# Nanobody replacements against a DUF4806 domain-containing protein

The target is a DUF4806 domain-containing protein from Clupeocephala.

Target sequence: MGEMAEGRTPASGPATNQGPFPVQLPITNEEDFNEAEALLKTEAVRQKMIARLAMVGGTSSTCMIRRMLAAALTNGLACKFSWAGKAYKHSEAKLPFRDTCLQDCMFVASRQCDRKLTQQTFSDIVKNWLRYAPWRAGGLKKN

Starting nanobody, numbered sequentially rather than by an antibody scheme: EVQLVESGGGVVQPGGSLRLSCVASRIDFSSSIMAWYRQTPGNQRDWLATIQTDGSTYYADSVKGRFTVSRDNAKNTVYLQMNSLRPEDTALYYCRDKPNNYWGQGTLVTVSS

The two are predicted to dock like this:
Amino acid sequence: MGEMAEGRTPASGPATNQGPFPVQLPITNEEDFNEAEALLKTEAVRQKMIARLAMVGGTSSTCMIRRMLAAALTNGLACKFSWAGKAYKHSEAKLPFRDTCLQDCMFVASRQCDRKLTQQTFSDIVKNWLRYAPWRAGGLKKN
Amino acid sequence: EVQLVESGGGVVQPGGSLRLSCVASRIDFSSSIMAWYRQTPGNQRDWLATIQTDGSTYYADSVKGRFTVSRDNAKNTVYLQMNSLRPEDTALYYCRDKPNNYWGQGTLVTVSS
Repeated sequence: MGEMAEGRTPASGPATNQGPFPVQLPITNEEDFNEAEALLKTEAVRQKMIARLAMVGGTSSTCMIRRMLAAALTNGLACKFSWAGKAYKHSEAKLPFRDTCLQDCMFVASRQCDRKLTQQTFSDIVKNWLRYAPWRAGGLKKN
Repeated sequence: EVQLVESGGGVVQPGGSLRLSCVASRIDFSSSIMAWYRQTPGNQRDWLATIQTDGSTYYADSVKGRFTVSRDNAKNTVYLQMNSLRPEDTALYYCRDKPNNYWGQGTLVTVSS
């Protein structure tokens, strides 16, 4: 019966890795992104980022991943990325998000909340979010 | 009005050492994450080192083992000790109060024979 009334304190989500966190979120520009990537090579910083992102939450894995992306990147910076980084028209080549430490942290954090999440499903959600960055606030509007 | 003032720059030969200082005023220094950057003309600023409120430090690969960041909260000062300097370390060096995005004016380091 509901003697699991440990409801005095809600079950803790991610680990309480809440100590000082050297990465300022959201990241707004490429210089600060490169700094964040360098910091994330340190395992302690990586674990803090995973914990921070896991706290974002959402009503579904798609919602959660989109909320993580928005918490981590401004839309202006997101416009500089694609998943694979390939230029395929006359457009400038974009930065590849696939190979970043931040991407890895988001996938790990997402898996903590949804144990069934596959890499393919995660990458498809991220690809879509990056693709439509120009059409959101702070991106280029279509004409 | 917040001020961050870097000092300690100068001319040094390769293999030499310098210690930079950054004195902060009118900020809550003990609660601030401080970082050092450098910039050459026409390029983006490069992050070098960060020091957390608890004294934890982080370094870019290009300077790890040669540069050491430290802080003295009683003096509202962050330091960058630079050893084994190389010509490619020639740059304008800046400190930054990261949470509030304040920057100093920079101090010039020139490493040349």

All structures and binding outcomes here are computed predictions, not measurements.

## Round 1

What happens on changing the binder's tyrosine 58 to phenylalanine, in CDR2?

Prediction: Predicted binding is stronger, and this design becomes the baseline. Both rings rest against target Pro22, Leu39, Thr42 and Val45, while binder Gln52 loses its hydrogen bond to the target's Pro20 backbone. This largely nonpolar patch seems not to need the hydroxyl, though the contacts do not explain the gain.

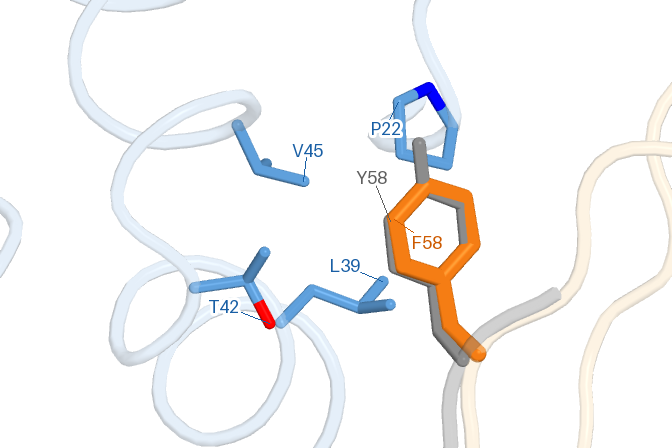
Tyrosine 58 (gray) to phenylalanine (orange), with target Pro22, Leu39, Thr42 and Val45 (blue). Throughout, dashed lines are the polar contacts of just the one model drawn; the text goes by what most predictions agree on, which may be fewer bonds.

## Round 2

What follows from changing the binder's aspartate 54 to glycine, also in CDR2?

Prediction: Computed binding goes down sharply, so Asp54 stays. Aspartate lies against target Pro20, whereas glycine, with no side chain, makes no lasting contact. Binder Thr50 and Lys98 gain contacts with target Glu35, but binder Tyr37, Gln44 and Leu-free position 52, a glutamine, all lose some packing, suggesting that the disturbance spreads beyond the loop.

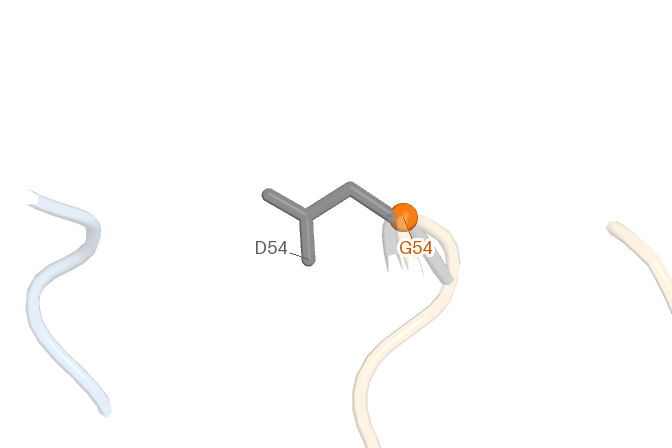
Aspartate 54 to glycine, with the old binder laid onto the new pose.

## Round 3

How does the binder fare on changing lysine 98 to leucine, in CDR3?

Prediction: Predicted affinity is far lower, and the baseline stands. Lysine forms a salt bridge with target Glu35, hydrogen-bonds to the target's Pro22 backbone and leans on its Gln24. Leucine can supply neither polar interaction, which may be why the variant has no reliably modelled position.

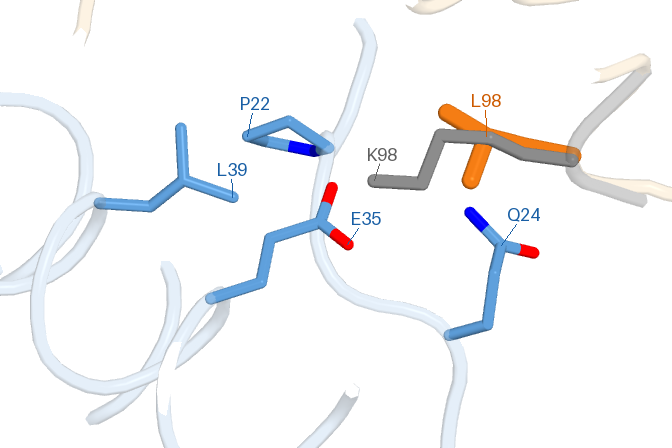
Lysine 98 to leucine, overlaid on the baseline's pose, with target Pro22, Gln24, Glu35 and Leu39.

## Round 4

In the binder's CDR1, what does changing isoleucine 33 to glutamine do?

Prediction: The replacement is expected to help and joins Phe58 in the baseline. Isoleucine grazes target Phe21, Pro22 and Gln24, and glutamine only the first two. Binder Gln52 moves a hydrogen bond from the target's Phe21 backbone to that of Pro20, and binder Lys98 stops packing against target Gln24. A polar group may suit this lightly contacting position, but no direct contact accounts for the gain.

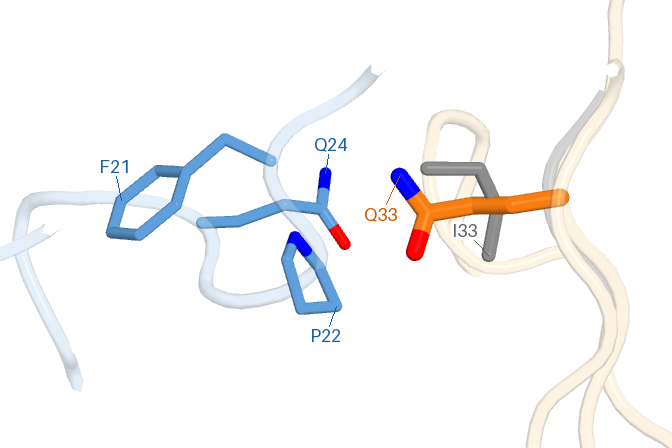
Isoleucine 33 to glutamine, with target Phe21, Pro22 and Gln24.

## Round 5

What is the effect of changing the binder's lysine 98 to tyrosine?

Prediction: Predicted binding is much weaker, so Lys98 remains. In the baseline it pairs with target Glu35 and hydrogen-bonds with target Pro22 and Gln24. The variant cannot be placed with confidence, plausibly because a bulky, neutral ring cannot replace the positive charge.

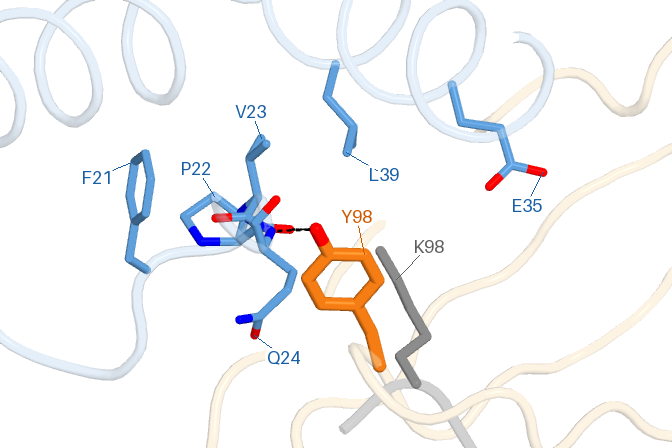
Lysine 98 to tyrosine, with target Phe21, Pro22, Val23, Gln24, Glu35 and Leu39.

## Round 6

What comes of changing the binder's aspartate 54 to histidine?

Prediction: This is expected to hurt badly and is dropped. Aspartate sits against target Pro20, while histidine leaves the whole arrangement uncertain. Either the larger ring or the lost negative charge could be responsible.

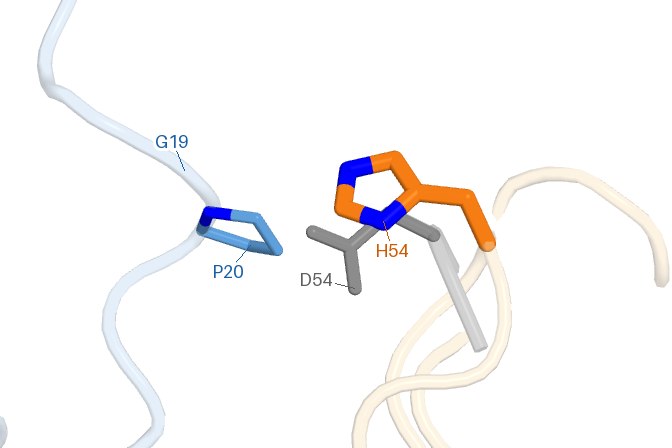
Aspartate 54 to histidine, overlaid on the baseline's pose, with target Gly19 and Pro20.

## Round 7

How does the binder respond to changing lysine 98 to aspartate?

Prediction: Computed binding goes down steeply, and lysine is kept. No dependable complex emerges. Aspartate would put a negative charge near target Glu35, lysine's salt-bridge partner, and cannot donate a hydrogen bond to the target's Pro22 backbone. Both probably contribute.

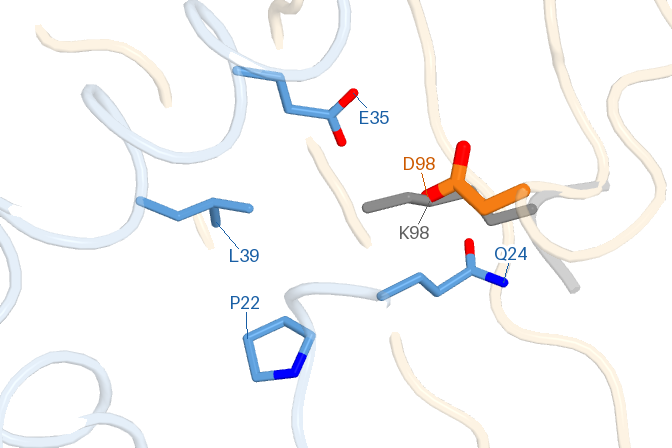
Lysine 98 to aspartate, overlaid on the baseline's pose, with target Pro22, Gln24, Glu35 and Leu39.

## Round 8

What about changing glutamine 52 to leucine in the binder's CDR2?

Prediction: Predicted affinity is higher, and the baseline now carries Gln33, Leu52 and Phe58. Leucine gives up the hydrogen bond to the target's Pro20 backbone but still covers target Pro20 and Pro22, whose nonpolar rings probably suit it. Binder Gln33 gains a hydrogen bond to target Gln24, although binder Gln44 loses one to target Asn34 and binder Arg45 loses packing against target Glu31.

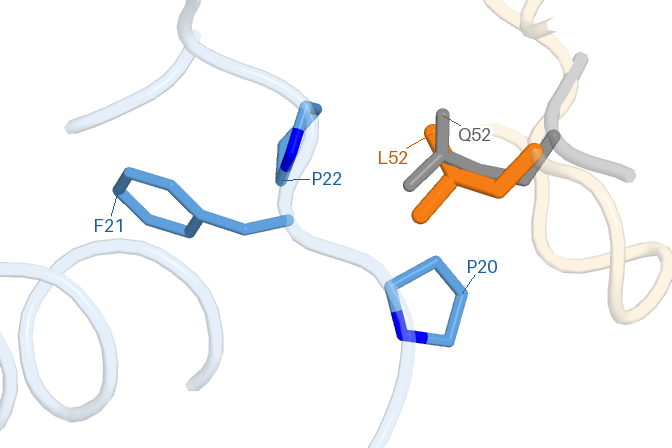
Glutamine 52 to leucine, with target Pro20, Phe21 and Pro22.

## Round 9

What results from changing the binder's leucine 52 to aspartate?

Prediction: Predicted binding is far weaker, so Leu52 stays. Leucine reaches both target Pro20 and Pro22, but aspartate reaches only Pro20. A short, charged side chain seems poorly matched to these rings.

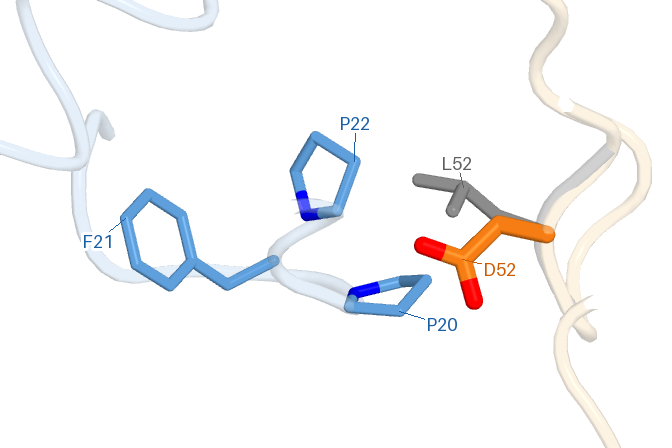
Leucine 52 to aspartate, with target Pro20, Phe21 and Pro22.

## Round 10

On this baseline, what does reverting the binder's phenylalanine 58 to tyrosine do?

Prediction: Computed binding is about the same, and Phe58 is retained. Either ring meets target Pro22, Leu39, Thr42 and Val45, though with tyrosine binder Gln33 loses its hydrogen bond to target Gln24. Phenylalanine's advantage in round 1 may therefore depend on the surrounding sequence.

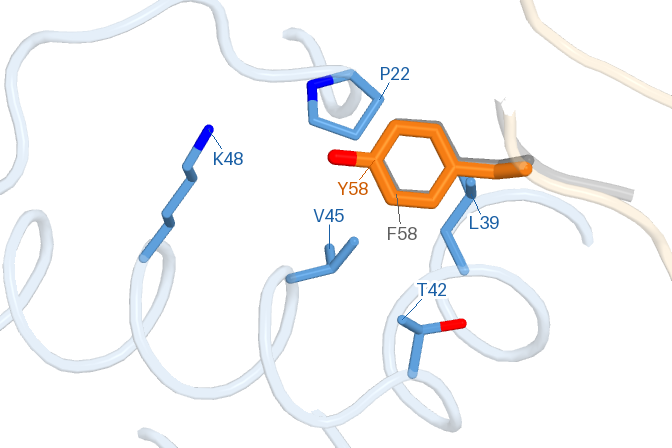
Phenylalanine 58 to tyrosine, with target Pro22, Leu39, Thr42, Val45 and Lys48.

## Round 11

With Gln33 and Leu52 now in the binder, how does aspartate 54 to glycine fare?

Prediction: Predicted affinity is lower, though less drastically than in round 2, and Asp54 remains. The contact with target Pro20 disappears again, as does the bond from binder Gln33 to target Gln24. Binder Gln44 gains packing and a hydrogen bond with target Glu30, apparently too little to compensate.

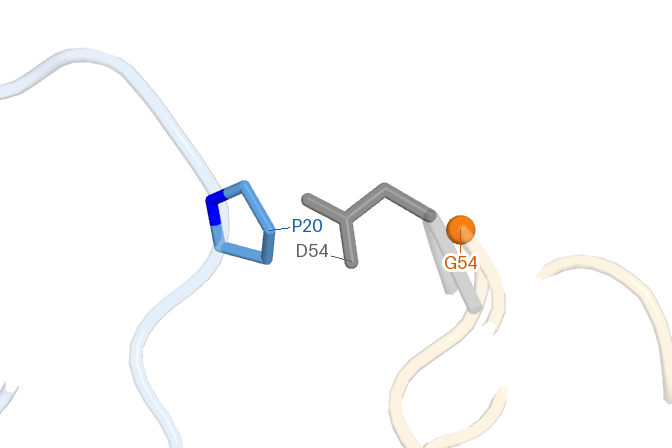
Aspartate 54 to glycine, with target Pro20.

## Round 12

In the binder's CDR3, what follows from changing arginine 96 to histidine?

Prediction: The replacement is expected to hurt severely and is discarded. Arginine forms salt bridges with target Asp32 and Glu35, while the shorter, mostly neutral histidine holds no stable contact. The binder shifts, rearranging its Gln33 contacts, and its Thr50 bonds to target Glu35 as its Tyr37 loses packing there. Arg96 thus appears to anchor the binder's orientation.

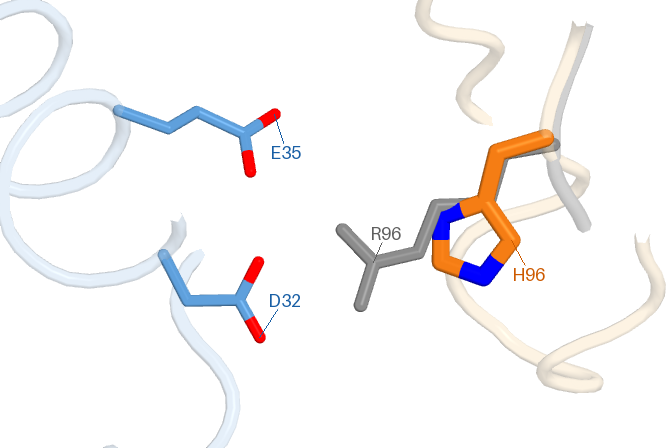
Arginine 96 to histidine, with target Asp32 and Glu35.

## Round 13

What does lysine 98 to tyrosine do in a binder that carries Leu52?

Prediction: Predicted affinity is again much lower, leaving the baseline unchanged. Lysine engages target Pro22, Gln24 and Glu35, whereas tyrosine yields no trustworthy placement. Leu52 does not seem to relieve the binder's need for this salt bridge.

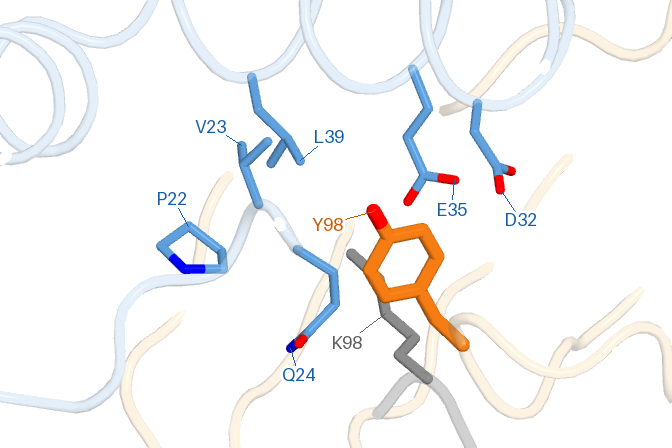
Lysine 98 to tyrosine, with target Pro22, Val23, Gln24, Asp32, Glu35 and Leu39.

## Round 14

How does changing the binder's aspartate 54 to methionine turn out?

Prediction: Computed binding goes down a long way, so aspartate is kept. Although nonpolar, methionine does not take over the contact with target Pro20. Binder Gln33 also loses its bond to target Gln24, and binder Phe58 its contact with target Thr42. Aspartate may help shape the loop, since its modest contact alone hardly explains such sensitivity.

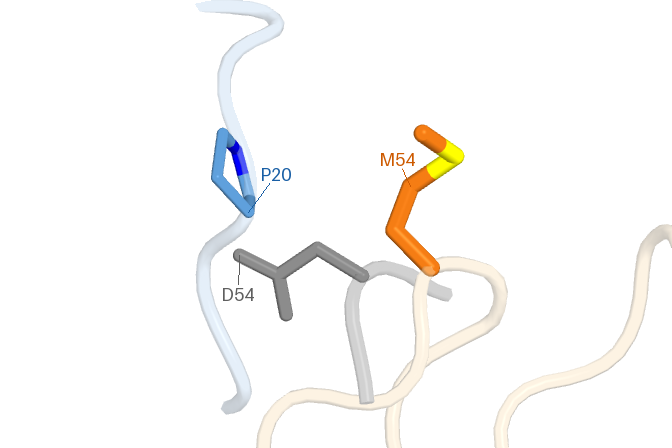
Aspartate 54 to methionine, with target Pro20.

## Round 15

What is the effect of changing the binder's leucine 52 to tyrosine?

Prediction: Predicted binding is much weaker, and Leu52 holds its place. Leucine fits against target Pro20 and Pro22, but the tyrosine variant finds no convincing position on the target. The aromatic ring may be too large for this spot.

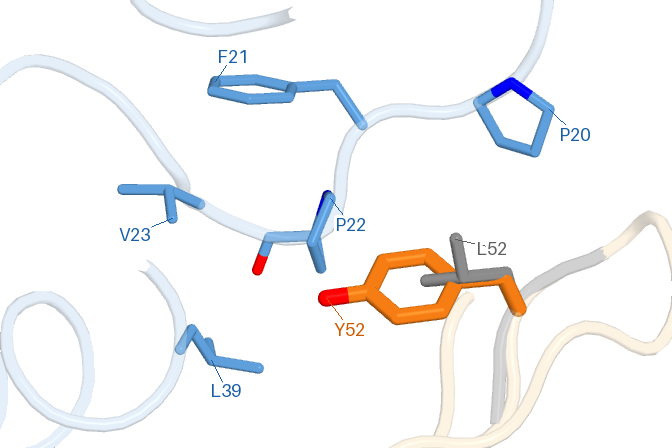
Leucine 52 to tyrosine, overlaid on the baseline's pose, with target Pro20, Phe21, Pro22, Val23 and Leu39.

## Round 16

What happens on changing serine 31 to arginine in the binder's CDR1?

Prediction: Predicted affinity is essentially unchanged, and Ser31 stays. Neither residue touches the target consistently, suggesting that added positive charge does little without an acidic partner.

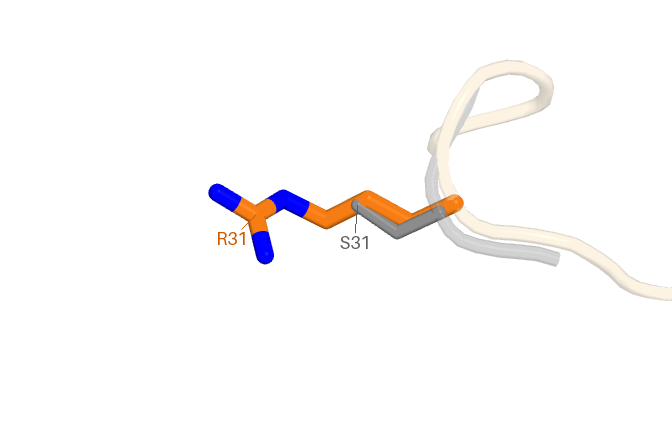
Serine 31 to arginine, with no target residue near enough to draw.

## Round 17

What comes of changing threonine 50 to serine in the binder's CDR2?

Prediction: Computed binding stays about level, so Thr50 is retained. Threonine brushes target Pro22 and Glu35, and serine only Glu35. Binder Gln44 and Lys98 gain hydrogen bonds to target Asn34 and Gln24 respectively, while binder Gln33 loses its bond to target Gln24. Threonine's methyl group seems to matter little.

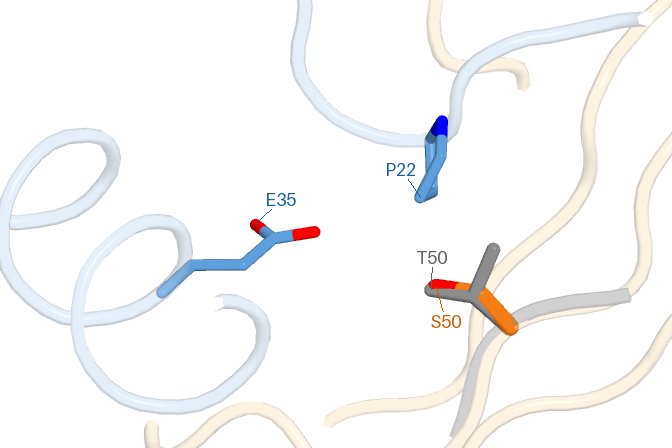
Threonine 50 to serine, with target Pro22 and Glu35.

## The best design and what the target favors

The best design is that of round 8, combining isoleucine 33 to glutamine, glutamine 52 to leucine and tyrosine 58 to phenylalanine. Its predicted binding is far stronger than the starting nanobody's, and its interface is modelled with confidence.

Final sequence: EVQLVESGGGVVQPGGSLRLSCVASRIDFSSSQMAWYRQTPGNQRDWLATILTDGSTFYADSVKGRFTVSRDNAKNTVYLQMNSLRPEDTALYYCRDKPNNYWGQGTLVTVSS

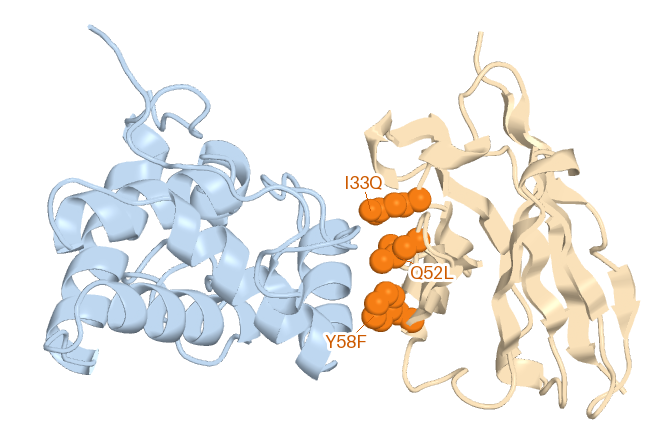
The final complex, with the target pale blue, the binder pale orange and the replaced side chains as orange spheres.

Opposite the target's acidic helical surface, the predictions favor long, positively charged side chains: binder Arg96 for target Asp32 and Glu35, and binder Lys98 for target Glu35 and the Pro22 backbone. The binder's framework also contributes, though it is never varied here. Its Tyr37 bonds to target Glu35, its Gln44 and Arg45 meet target Glu31, and its Trp47 covers target Glu35, Ala38 and Leu39.

Around the target's proline-rich loop, the predictions favor a medium-sized nonpolar leucine at binder position 52, aspartate at 54, and glutamine at 33, which hydrogen-bonds to target Gln24 and the Phe21 backbone. An aromatic ring at binder position 58 spans loop and helix, with phenylalanine doing at least as well as tyrosine.

In the binder, the predictions argue against histidine at 96; leucine, tyrosine or aspartate at 98; glycine, histidine or methionine at 54; and a charged aspartate or bulky tyrosine at 52.